Client: My target is a Streptomyces thioesterase: MLGISVTKVDPGAVQFTMPVKNFFTNHLGFLAGGILSTVIDSALGCAILSAIPDDKDIVTLDLSVDFLRPVSEASGLITVDAEVVHLGRSRGLAACRAVDSAGKLCAVGKSSCMVRDKPKAPANGHAPAAGVSR

The starting design is a 79-residue minibinder: SRETLRRIIFAIFRRFLAVHNPEDAFEIMVDTYFNTGNPEFAEIFGEAFVRLLRRLKEEDPEEYERIRDRVLRRLAERQ

Folding the sequences together gives this model.
Amino acid sequence: MLGISVTKVDPGAVQFTMPVKNFFTNHLGFLAGGILSTVIDSALGCAILSAIPDDKDIVTLDLSVDFLRPVSEASGLITVDAEVVHLGRSRGLAACRAVDSAGKLCAVGKSSCMVRDKPKAPANGHAPAAGVSR
Amino acid sequence: SRETLRRIIFAIFRRFLAVHNPEDAFEIMVDTYFNTGNPEFAEIFGEAFVRLLRRLKEEDPEEYERIRDRVLRRLAERQ
Repeated sequence: MLGISVTKVDPGAVQFTMPVKNFFTNHLGFLAGGILSTVIDSALGCAILSAIPDDKDIVTLDLSVDFLRPVSEASGLITVDAEVVHLGRSRGLAACRAVDSAGKLCAVGKSSCMVRDKPKAPANGHAPAAGVSR
Repeated sequence: SRETLRRIIFAIFRRFLAVHNPEDAFEIMVDTYFNTGNPEFAEIFGEAFVRLLRRLKEEDPEEYERIRDRVLRRLAERQ
């Protein structure tokens, strides 16, 4: 649907790509800011998750996106680079840049997340089999 | 470093499932597998993807069938 791909992964850094498809654009041919914000939110959270241990999880506290250039099919493949700016005991901050296929900056974003322990498995048992989200 | 990469890939899968609906999350995973260009990343990503699909089939067969159909469609679109 959105065509998001993860193209790079390192501790505290991820890179996503997304094509701009015609059905995501408004009548002027511009990508809806809400769609781009969703991709940015995912990338920022993933950057923080990639830097914390498996027994931790995150809760997004805020998201800020500044749109600097209109995005259209002419923008080609959008690349979002997200990285951790700060990681403390209970809070992470990540920032990102979204660029078009020519390397021009289209948006910047930041997000802070609370970092917390996941619930422990019950004594004398396993965590219930859950979907792929746990 | 291979173990570290595996951990990060599973964390990313958990995030996609938390932020997106399951069908979109698995479609992102298919696209990632084919677009990475890094064979080691693709191999580890593929292992995680298959494991998550098997778990879903056991736990929620109706959701599995919807996701399978979306995955097969996405694969066909890439051919």

How does it sit?

Consultant: All structures and outcomes here are computed predictions, not measurements. The binder's first helix lays I8, I12 and F16 across a largely hydrophobic patch including target V6, V9, F16 and C46. Binder R7 and R15 form salt bridges with target D54 and D41, respectively. The second helix follows a target strand, with T32 and N35 hydrogen-bonding to the target's V6 backbone and S5.

Client: What does the first trial, I8M, do?

Consultant: Binder I8 rests against target V9, P11 and S50. With methionine, predicted binding is about the same, so the starting design remains the current lead. The pose shifts, and M8 meets target V9 and C46.

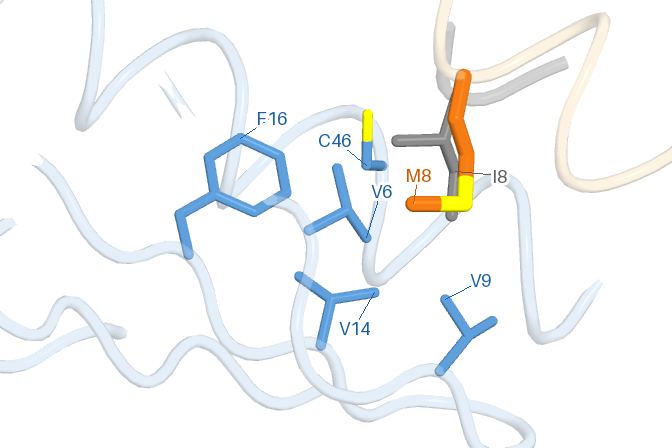
I8M near target V9 and C46, with the old binder overlaid on the new pose (old side chain gray, new orange, target residues blue). In every panel, a dashed line is a polar contact in that particular model; the text counts only contacts that most of the models share.

Client: And F16Y?

Consultant: Binder F16 touches the target's V6 and F16. The variant is a poorer predicted binder and is dropped. It has no reliable pose, but the added hydroxyl plausibly suits these nonpolar neighbors badly.

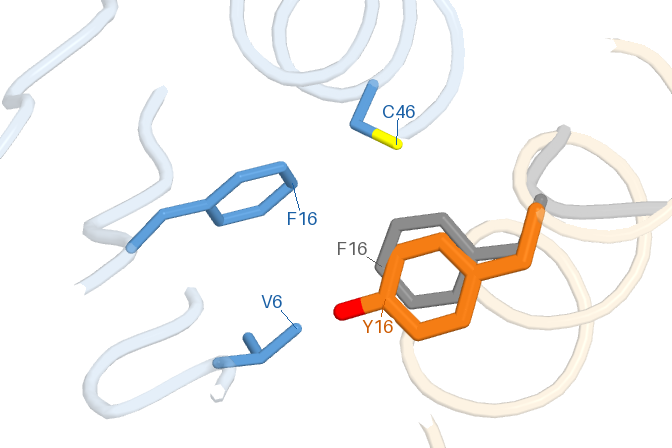
F16Y overlaid on the earlier pose, beside target V6, F16 and C46.

Client: What about R7K?

Consultant: Binder R7 lies against target D54, pairing with its charge. Predicted binding hardly changes, and arginine stays. Lysine makes the same salt bridge, so either positive side chain seems adequate.

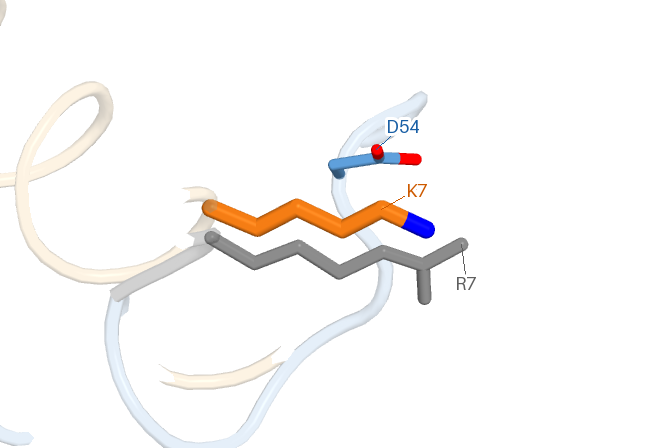
R7K beside target D54.

Client: How does I8V/R15A/R55K/R74D fare?

Consultant: Binder I8 touches target V9, P11 and S50, while R15 bonds to target D41 and lies along G45, C46 and L49. Binder R55 and R74, in the third and fourth helices, lack steady contacts. The combination is a poorer predicted binder and is discarded. No dependable pose emerges. Shortening two interface side chains may cost packing, though no single mutation can be blamed.

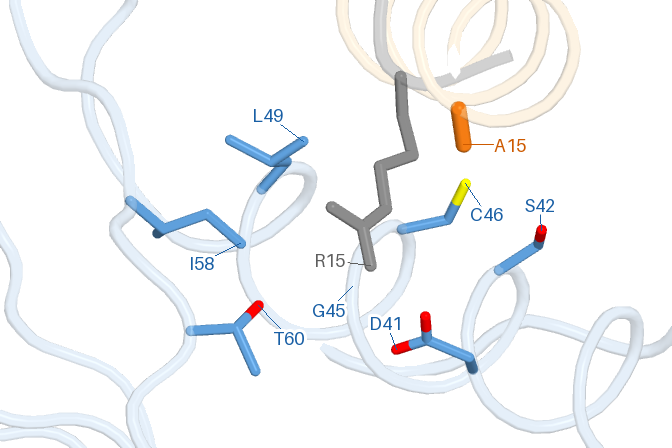
R15A among target D41, G45, C46 and L49.

Client: What happens with I12E?

Consultant: Binder I12 nestles among target V6, V9 and C46. Glutamate makes a poorer predicted binder, so isoleucine stays. The pose is uncertain, but burying a charge among hydrophobic residues is the likely cost.

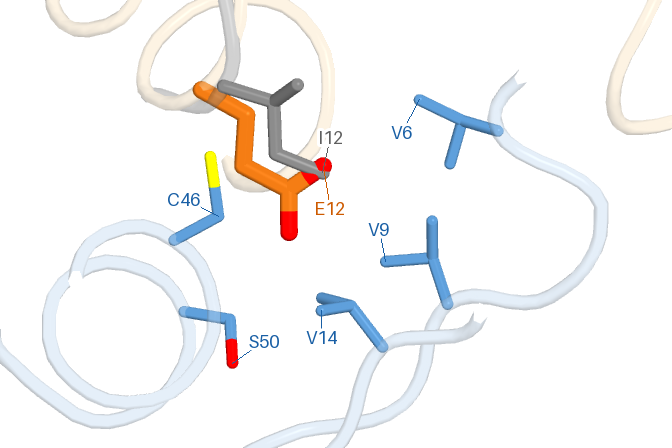
I12E overlaid on the earlier pose, near target V6, V9 and C46.

Client: And E59M?

Consultant: Binder E59, in the third helix, has no consistent target contact. The variant is a comparable predicted binder and is not kept. Methionine makes no steady contact either, which probably explains the indifference.

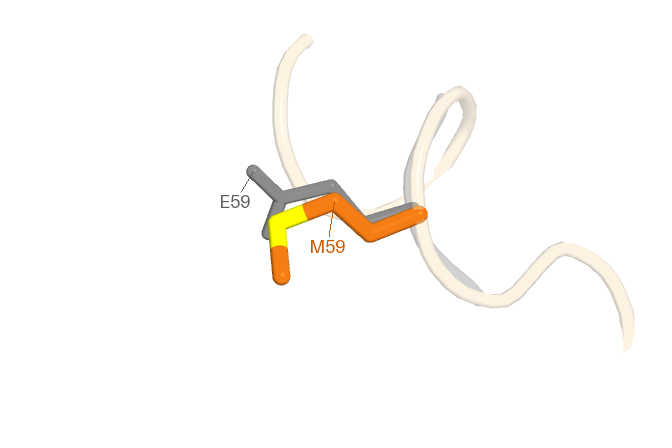
E59M, with the old binder overlaid on the new pose and no target residue close enough to draw.

Client: What does L17T do?

Consultant: Binder L17, in the first helix, has no steady partner on the target. This is a better predicted binder and becomes the current lead. T17 also lacks a partner, although binder H20 now touches target T38. The effect may be indirect; the contacts do not settle it.

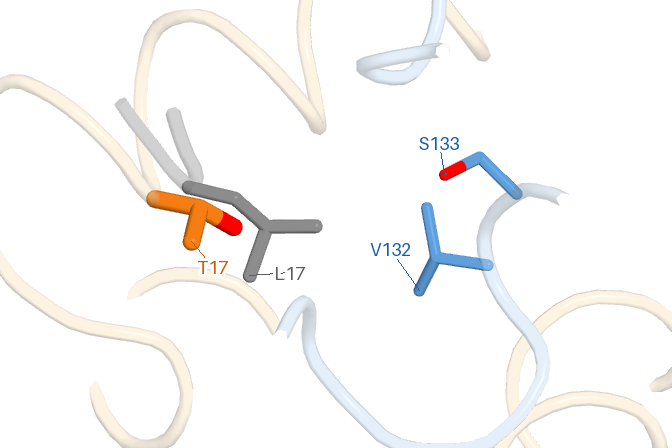
L17T with target V132 and S133.

Client: How about T32I?

Consultant: Binder T32 touches target V6 and hydrogen-bonds to its backbone. The result is a poorer predicted binder than the current lead and is set aside. The pose moves, I32 meets target I4, and binder I8 and I12 lose some packing. Isoleucine has no hydroxyl, so losing the hydrogen bond probably loosens an anchor.

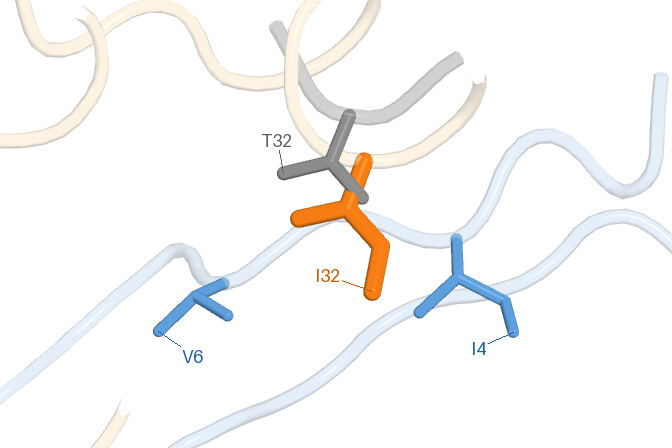
T32I near target I4 and V6, with the old binder overlaid on the new pose.

Client: And T32S/N35D?

Consultant: Binder T32 bonds to the target's V6 backbone, and binder N35 to target S5. Together the mutations give a better predicted binder, and both carry forward. Both hydrogen bonds persist, D35 also leans on target S5, and binder D31 gains a backbone hydrogen bond with that serine. The helix may fit the strand more closely, but this trial cannot divide the credit.

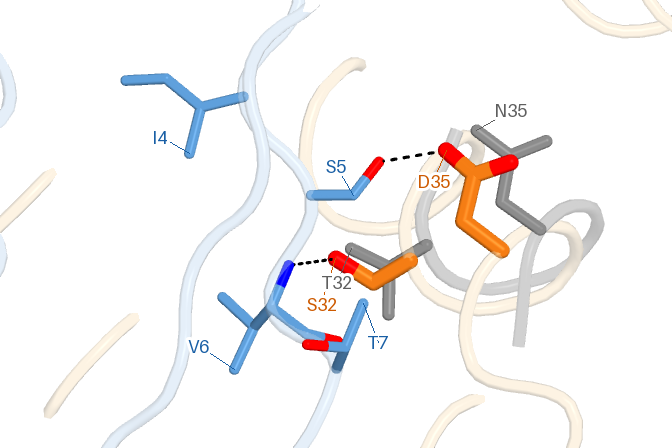
T32S/N35D along target I4, S5, V6 and T7.

Client: What comes of L5M/A11D?

Consultant: In the current lead, L5 only grazes target V9, and A11 just brushes target L49. The pair is a poorer predicted binder and is dropped. Yet M5 settles against target V9, while D11 contacts target L49 and forms a salt bridge with target K118. Those gains do not explain the result; perhaps a carboxylate beside leucine costs more than the bridge returns.

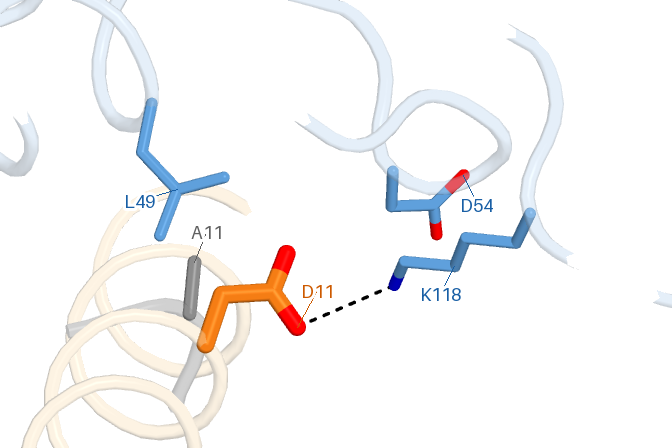
A11D with target L49, D54 and K118.

Client: What about I8Y/T36S?

Consultant: Binder I8 sits against target V9, P11 and S50, and T36, in the binder's second helix, hydrogen-bonds to the target's T7 backbone. This is a far poorer predicted binder, so neither is kept. Y8 retains those neighbors and adds a bond to the target's S50 backbone, while S36 loses steady contact. Either the bulky ring or the lost strand bond could be responsible.

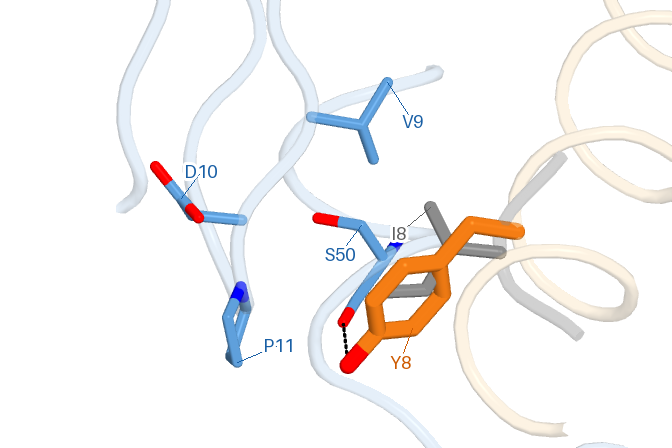
I8Y beside target V9, D10, P11 and S50.

Client: And I8M, now on the current lead?

Consultant: Binder I8 still touches target V9, P11 and S50. This time methionine gives a far poorer predicted binder and is rejected. Again M8 meets target V9 and C46 in a shifted pose, and here binder R15 comes away from target C46 and L49. The current lead may have more to lose from moving: a mutation's effect depends on its background.

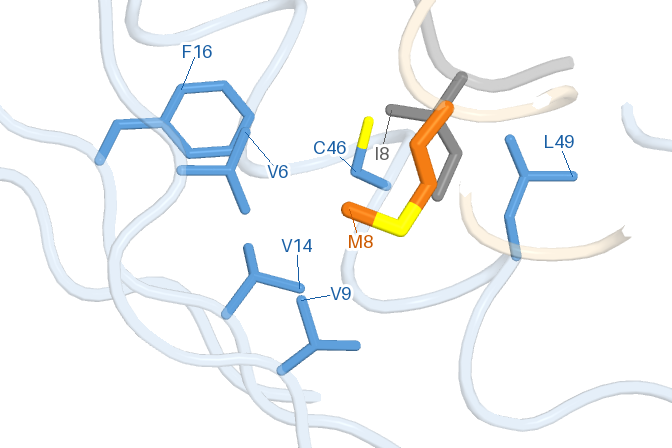
I8M near target V9, C46 and L49, with the old binder overlaid on the new pose.

Client: What does I12V do?

Consultant: Binder I12 now contacts target V6 and C46. Predicted binding is essentially level, and isoleucine remains. V12 keeps only target C46. Taken with I12E, this suggests that being nonpolar matters more here than exact size.

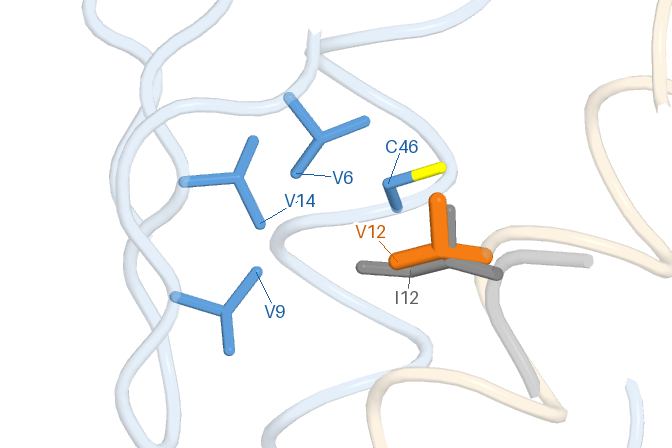
I12V among target V6, V9, V14 and C46.

Client: How does R15Y fare?

Consultant: In the current lead, R15 lies along target C46, L49 and I58 and hydrogen-bonds to target T60. Tyrosine yields a better predicted binder and is adopted. It covers target S42, C46 and L49, and binder T4 gains contact with target P11. An aromatic ring probably suits this largely nonpolar surface, especially as the arginine's starting salt bridge is already absent.

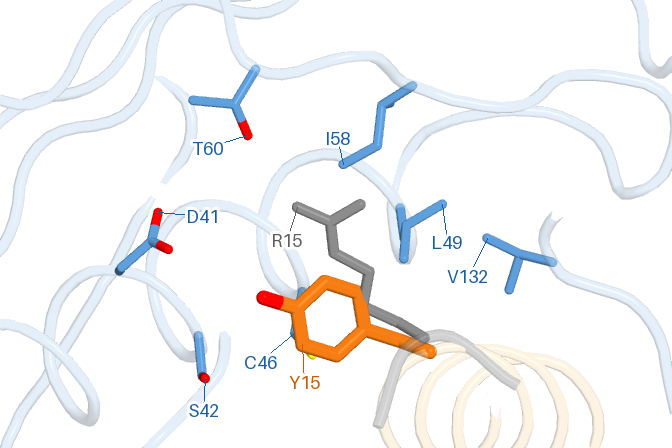
R15Y with target S42, C46, L49, I58 and T60.

Client: And V19N/D24E/E27D/D31N?

Consultant: Binder V19, in the first helix, has no steady contact. In the second, D24 touches target M1, E27 skims it, and D31 has a backbone hydrogen bond with target S5. The set is a better predicted binder and becomes the current lead. E24 keeps target M1 and bonds to the target's L2 backbone; N31 bonds to the target's I4 backbone and rests on S5. Binder N19 and D27 add no contacts. The new bonds plausibly help, though no mutation is isolated.

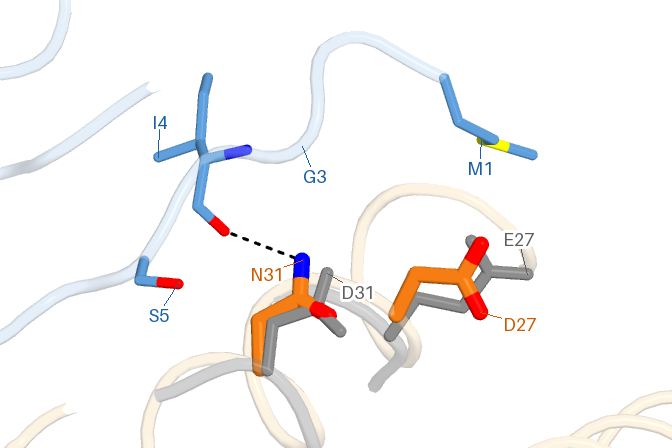
E27D/D31N near target M1, G3, I4 and S5.

Client: What about D35N?

Consultant: Binder D35 touches and hydrogen-bonds to target S5. Restoring asparagine gives a similar predicted binder, so aspartate stays. N35 keeps the hydrogen bond, and the charge appears dispensable. That hints that T32S matters more in the earlier pair, although the background differs.

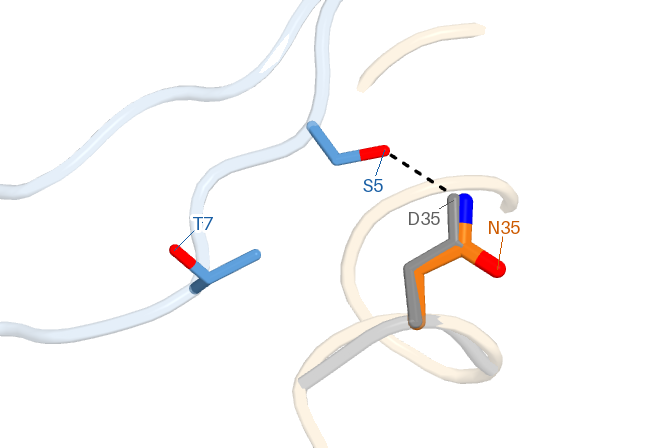
D35N beside target S5 and T7.

Client: And T4E/V30L?

Consultant: Binder T4, in the first helix, scarcely reaches target P11, and V30, in the second, has no steady contact. Predicted binding is about unchanged, and neither is retained. E4 and L30 remain just as peripheral, which likely explains why.

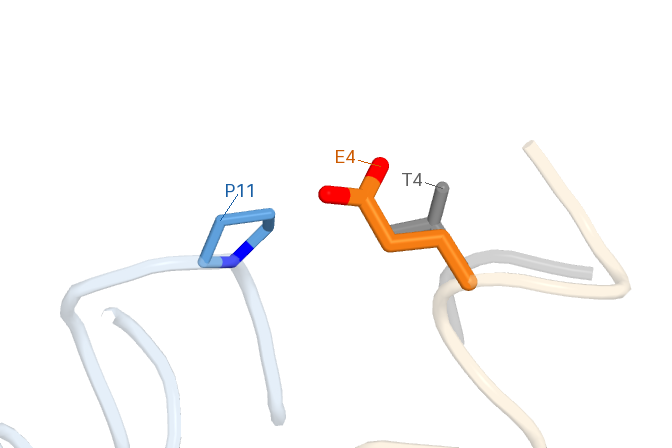
T4E beside target P11.

Client: Which design is best overall?

Consultant: The one carrying R15Y/L17T/V19N/D24E/E27D/D31N/T32S/N35D. It is a far better predicted binder than the start, with a confidently modelled interface: SRETLRRIIFAIFRYFTANHNPEEAFDIMVNSYFDTGNPEFAEIFGEAFVRLLRRLKEEDPEEYERIRDRVLRRLAERQ

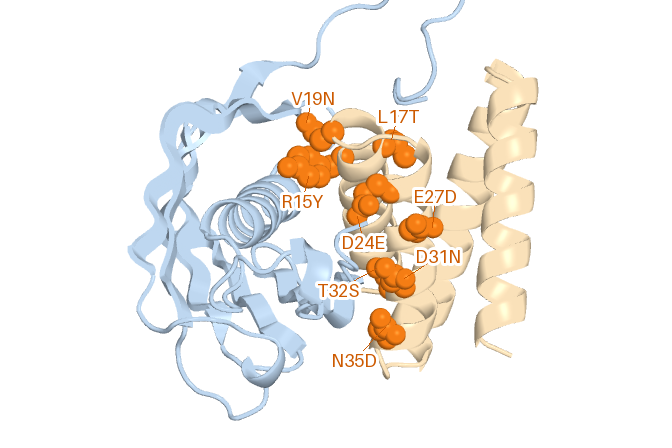
The final complex, with the target pale blue, the binder pale orange and side chains that differ from the start as orange spheres.

Client: What does this target want from a binder?

Consultant: The predictions favor a hydrophobic face on the first helix: isoleucine at 8 against target V9, P11 and S50, isoleucine or valine at 12 by target C46, tyrosine at 15 over target S42, C46 and L49, and phenylalanine at 16 against target V6 and F16. Arginine or lysine at 7 pairs with target D54.

On the second helix, they favor polar side chains that hydrogen-bond along the target's N-terminal stretch. Binder E24, N31, S32 and T36 engage the backbone of target L2, I4, V6 and T7, respectively, and aspartate or asparagine at 35 serves target S5. Threonine at binder position 17 is also favored, for unclear reasons.

They argue against glutamate at binder position 12, tyrosine at 16, isoleucine at 32 and methionine at 8, which is neutral at best. Valine or tyrosine at 8, aspartate at 11, alanine at 15 and serine at 36 are suspect too, but appear only alongside other mutations. Extra contacts alone do not guarantee better predicted binding.